Scientist: A lone arginine sits on a strand amid acidic and hydrophobic residues at this site on guanine nucleotide-binding protein alpha-13 subunit (gpa-13) from Caenorhabditis briggsae. Our binder is a nanobody.

The target: GCNSSSLNKLQVPEVRASRSNTPASQKSSDQSYSHIRLLLLGSAESGKTTVLEQVRLLYKQHFTESEYFHRRAFIYHNIFKCIKSLCRAMKMSDIGFADPINMGRSQSIIADEENHYGIFSKELAEKIKCIWADKSMQSLYARRSQFNLNDSAAYFLNNLDKINTLDYKPSDRDLIMAYVPTCGVQNVIFTASNQSFQLFDIGGQKIDRRKWATQYEGIDAIFFCLAISEYDQKMNEDMVTNRLDDALKLLETISEEPMFATTPIYLFLNEIDVFCEKLDVIPLSNYRKDFPGGDQDDALDFMENLAVAALGKRDKSLYRVYRCIAIDTQMMAELLSTVFKDIMKRKR

The starting nanobody: EVQLVESGGGLVQPGGSLRLSCAASGFTFSWYAMAWYRQAPGKGRELVAGISSGGSTSYADSVKGRFTISRDNAKNTLYLQMNSLRPEDTAVYYCARAPSGSSRTAFELSGTSYDYWGQGTLVTVSS

How do they meet?

Colleague: The binder's CDR3 lies against that arginine, R323, while CDR1 covers the target's I272 and I325 and CDR2 reaches its D297. Numbering is sequential along each chain, without an antibody scheme, and every residue we discuss above 270 is the target's. All structures and changes in binding are computed predictions, not laboratory measurements.

Scientist: The first round is W31->Y/S56->K/S100->T. W31 in CDR1 rests on I272, D273, C276 and I325, and S56 in CDR2 hydrogen-bonds to D297. S100 in CDR3 touches M331 and L335 and hydrogen-bonds to E334. What happens?

Colleague: It ranks about the same, so the start remains the parent sequence, our running best. Y31 loses C276, K56 forms salt bridges with D295 and D298, and T100 keeps serine's contacts. Gains and losses may cancel.

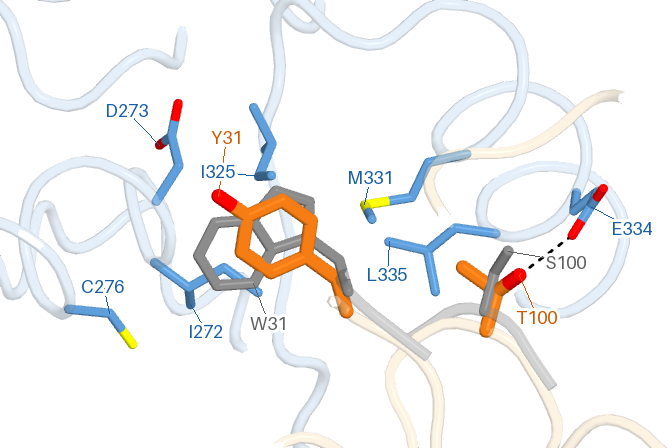
W31->Y/S100->T near I272, C276, I325, M331 and E334, with old side chains gray, new ones orange and target residues blue. Each close-up shows one of several predicted models, with close polar atoms joined by dashes; the text follows the consensus of the predictions, so the two can differ.

Scientist: What about W31->S/T112->Y? The tryptophan covers the I272 patch, while T112 in CDR3 has no stable partner.

Colleague: The design ranks far worse, and the nanobody cannot be placed reliably. Losing a broad ring from a partly hydrophobic surface is a plausible cause, though the mutations aren't separated.

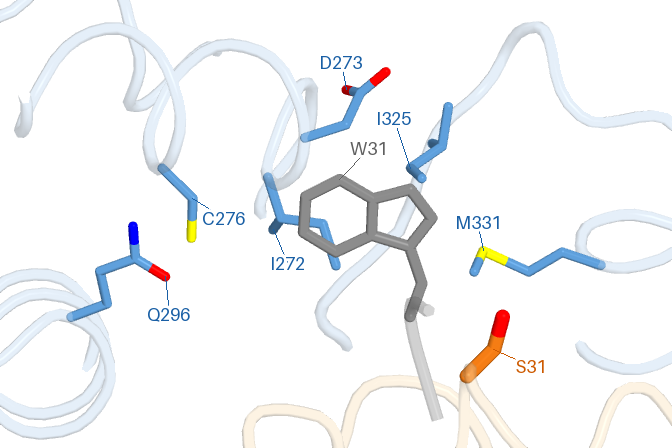
W31->S with target residues I272, D273, C276 and I325.

Scientist: And W31->S/S103->T/E108->Q? Besides that ring, it changes two CDR3 residues: S103, which hydrogen-bonds to E304 and has a backbone hydrogen bond with R323, and E108, which makes no lasting contact.

Colleague: This is expected to be a far weaker binder. No dependable arrangement emerges, so contacts can't explain it, but suspicion falls on the mutation shared with the previous round.

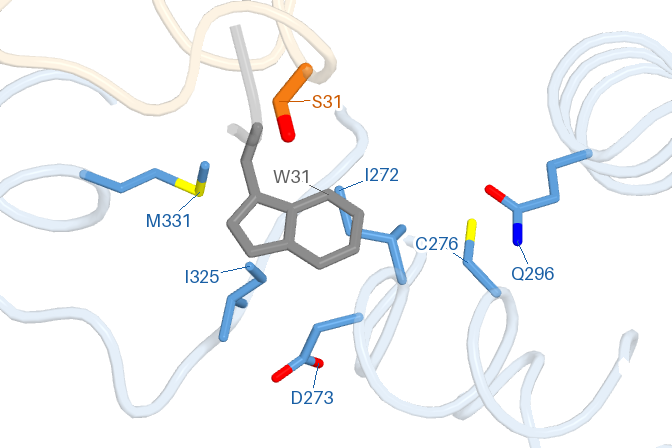
W31->S beside target residues I272, C276, I325 and M331.

Scientist: T28->N comes alone, replacing a CDR1 threonine that hydrogen-bonds to D328. How does it fare?

Colleague: The modelled interface improves, and this becomes the parent sequence. N28 only grazes I325 and D328, so the contacts don't account for the gain.

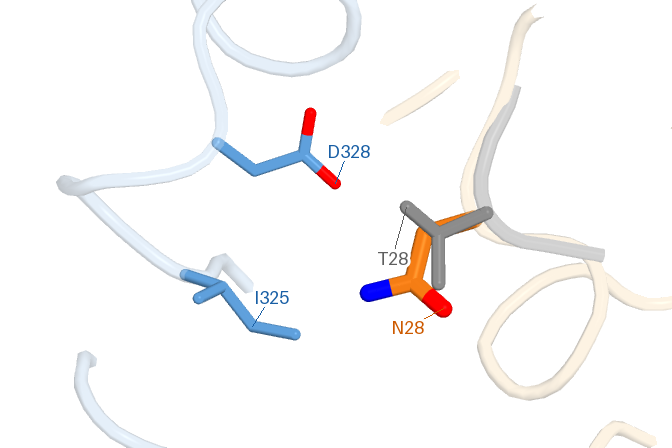
T28->N with target residues I325 and D328.

Scientist: Next is W31->I/Y116->R. W31 lies on its usual patch, and Y116 in CDR3 just brushes Q330 and E334.

Colleague: That ranks far worse, with no trustworthy placement. Isoleucine is hydrophobic but may be too small to cover the same surface; the arginine could also contribute.

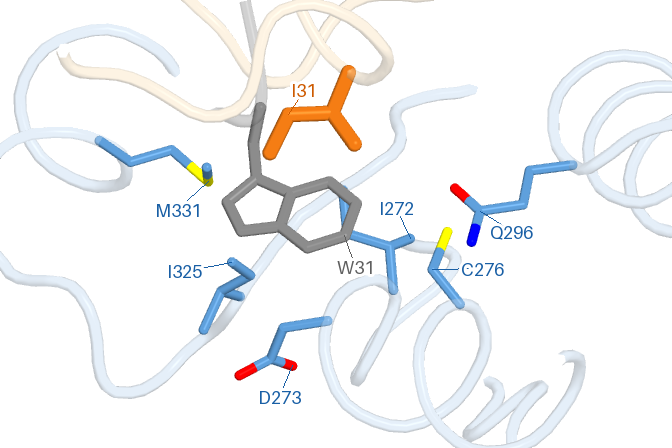
W31->I with target residues I272, D273, C276 and I325.

Scientist: Then N28->T/W31->S/E108->K, changing the asparagine that skims I325 and D328, the ring over I272, and the unengaged glutamate?

Colleague: The modelled interface deteriorates sharply, leaving the binder's position uncertain. Loss of the tryptophan's packing is again the likeliest reason.

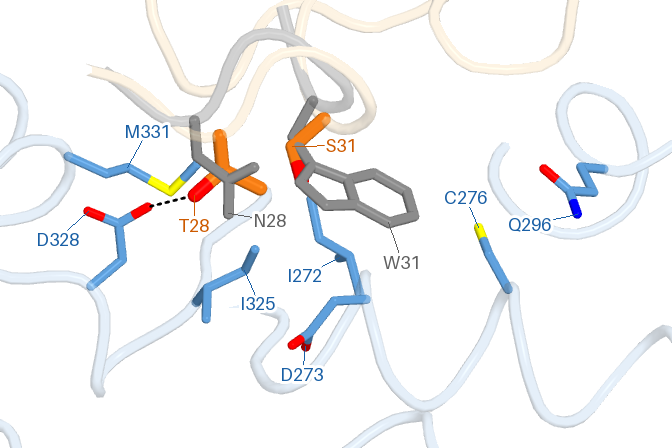
N28->T/W31->S with target residues I272, C276, I325 and D328.

Scientist: N28->T/W31->S/S56->R makes the same CDR1 mutations and replaces the serine bonded to D297. What then?

Colleague: It ranks slightly better and becomes the parent sequence. T28 regains its bond to D328, S31 makes only glancing contact, and the binder's G54 loses a backbone bond to D297. R56 forms salt bridges with D295, D297, D298 and D301, and also has packing and a backbone hydrogen bond with D297. Arginine's broad, positive tip suits clustered carboxylates, probably supplying an anchor that makes up for the missing ring.

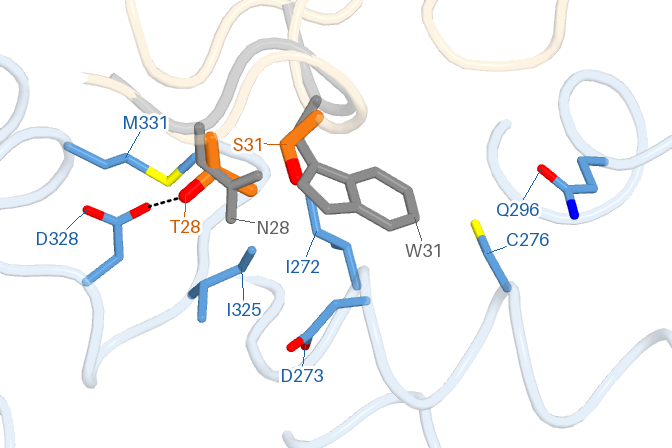
N28->T/W31->S beside target residues I272, D273, I325 and D328.

Scientist: Now S31->I/R56->S. S31 lightly touches I272, I325 and M331, while R56 engages the aspartates.

Colleague: We expect a much weaker binder, and it has no reliable position. The arginine's salt bridges are gone, and isoleucine apparently cannot stand in for tryptophan, which is this variant's only difference from the start.

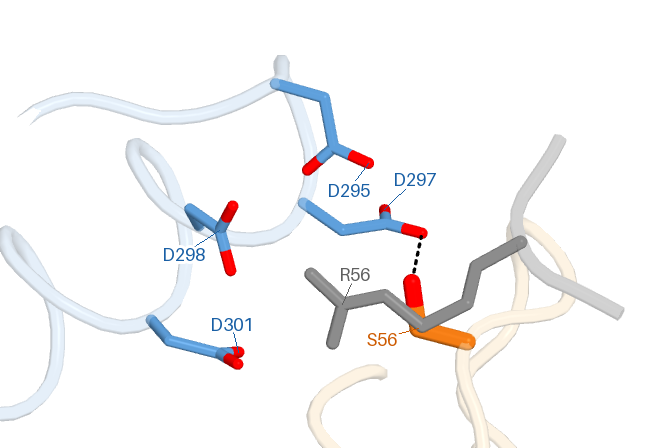
R56->S with target residues D295, D297, D298 and D301.

Scientist: How about S31->R/R56->S, taking arginine away from the aspartates and putting one where serine skims I272?

Colleague: It ranks far worse. The nanobody sits differently, and neither new residue holds a steady contact. Net charge is unchanged, which suggests that the location of the positive charge is what matters.

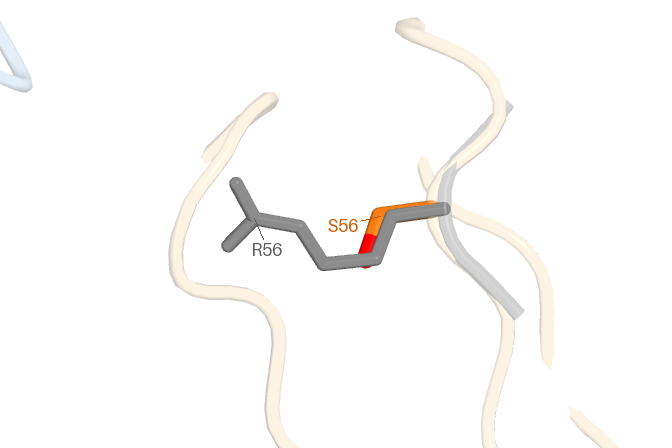
R56->S, with the old binder overlaid on the new pose and no target residue near enough to draw.

Scientist: R56->S/S103->K changes the aspartates' partner and the serine that bonds to E304 and leans on R323. The result?

Colleague: A large deterioration of the modelled interface, with no convincing placement. Lysine might crowd position 103, but lacking both W31 and R56 could be enough to explain it.

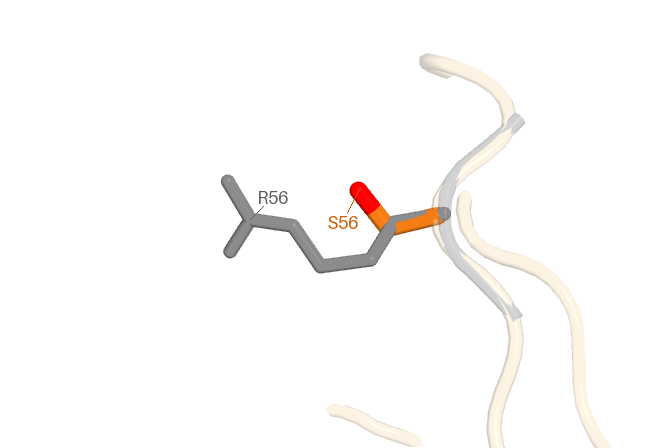
R56->S, with the old binder superimposed on the new pose and no target residue within drawing range.

Scientist: Consider S31->W/S53->T/S103->T. S31 grazes the I272 patch, S53 in CDR2 brushes D297 and L300, and S103 contacts E304 and R323.

Colleague: The modelled interface improves slightly, and all three enter the parent sequence. W31 again covers I272, D273, C276 and I325, and T53 hydrogen-bonds to Q296. T103 keeps the E304 bond while nestling against E304, V321, Y322 and R323. Threonine retains a hydroxyl and adds a methyl, which may fill space, but no single mutation can take the credit.

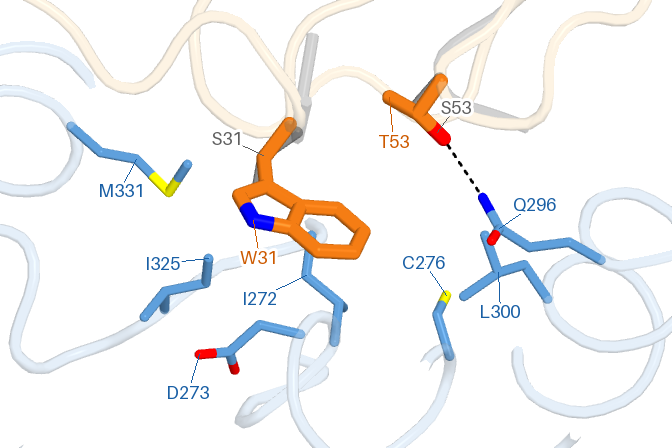
S31->W/S53->T with target residues I272, C276, Q296, L300 and I325.

Scientist: What does G101->E do? That CDR3 glycine hydrogen-bonds to R323, backbone to backbone.

Colleague: The design ranks far worse. E101 lies against Y322, and the backbone bond disappears. Elsewhere, T53 loses Q296 and S100 loses its bond to E334, while the binder's Y32 shifts from M331 to E334. Glutamate might look like a match for the target's arginine, but glycine's small size and flexibility probably let the backbones meet.

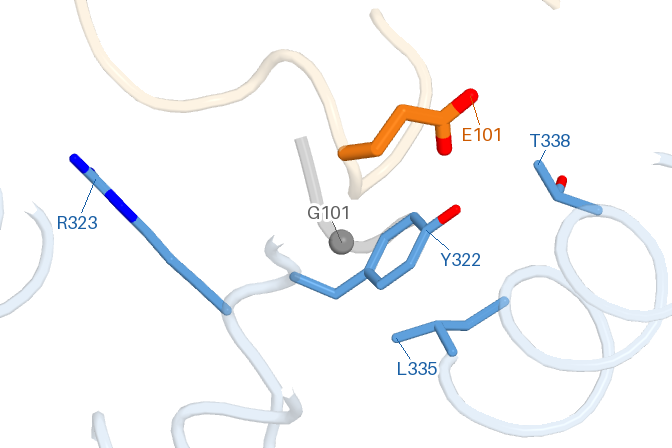
G101->E with target residues Y322, R323, L335 and T338.

Scientist: And T53->S/R56->K/E108->Q? T53 bonds to Q296, R56 pairs with D295, D297 and D298, and E108 still has no regular partner.

Colleague: It is expected to be a slightly weaker binder. S53 loses the hydrogen bond, K56 keeps salt bridges to D295 and D298 but not D297, and Q108 stays unengaged. Either CDR2 mutation could explain the small decline.

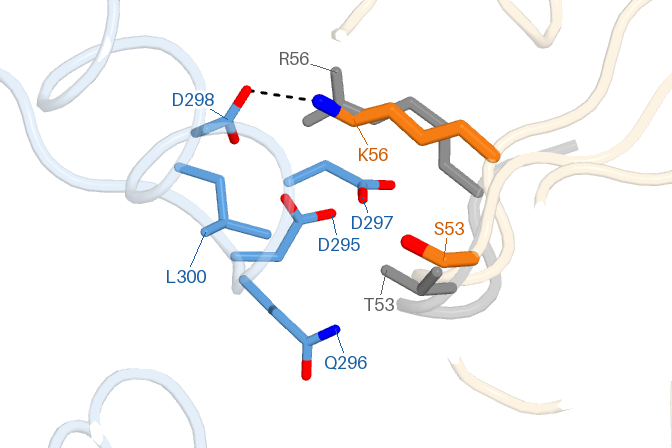
T53->S/R56->K with target residues D295, Q296, D297 and D298.

Scientist: S100->H replaces the serine tucked against M331, E334 and L335 and hydrogen-bonded to E334. How does that compare?

Colleague: The modelled interface deteriorates greatly. H100 bonds to the backbone of R323 and still touches M331, but gives up E334 and L335. T28 and T53 lose their hydrogen bonds too, although the binder's G26 and Y32 gain others. The ring probably needs more room and displaces neighbouring loops, whereas the smaller threonine kept the local contacts in the first round.

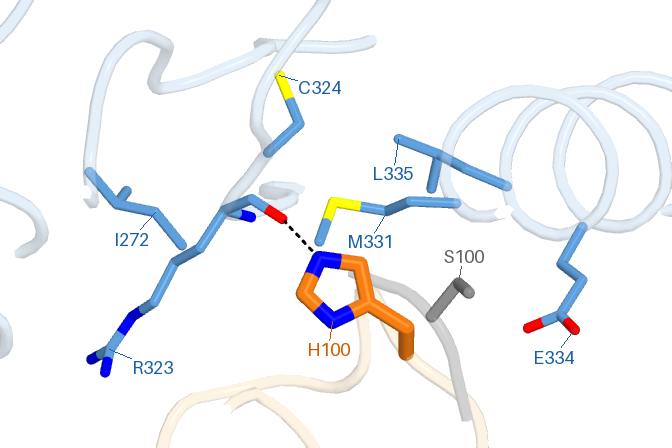
S100->H with target residues R323, M331, E334 and L335.

Scientist: Which design comes out best overall?

Colleague: The parent sequence from round eleven, which differs from the start by S53->T/S56->R/S103->T. It ranks far better than the start, and its interface is predicted with confidence.

Its sequence: EVQLVESGGGLVQPGGSLRLSCAASGFTFSWYAMAWYRQAPGKGRELVAGISTGGRTSYADSVKGRFTISRDNAKNTLYLQMNSLRPEDTAVYYCARAPSGSTRTAFELSGTSYDYWGQGTLVTVSS

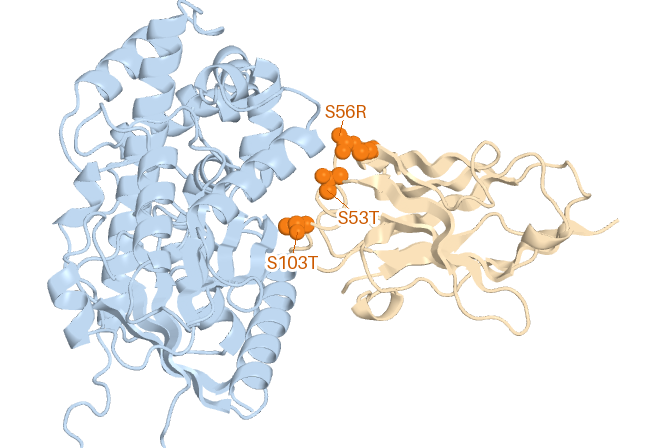
The whole final complex, with the target pale blue, the binder pale orange and side chains that differ from the start as orange spheres.

Scientist: So what does this target want from a binder?

Colleague: The predictions favor two anchors: a large aromatic at binder position 31, preferably tryptophan, over I272, C276 and I325, and arginine at 56 facing D295, D297 and D298. In CDR3 they favor glycine at 101 against the backbone of R323, and small hydroxyl-bearing residues at 100 and 103 for E334 and E304. The binder's T53 bond to Q296 and R97 salt bridge with E334 appear to add support.

They disfavor bulky replacements at 100 or 101, and giving up both anchors together. Serine at 31 is tolerated alongside R56, but every variant combining serine at 56 with a nonaromatic residue at 31 is predicted to bind far more weakly.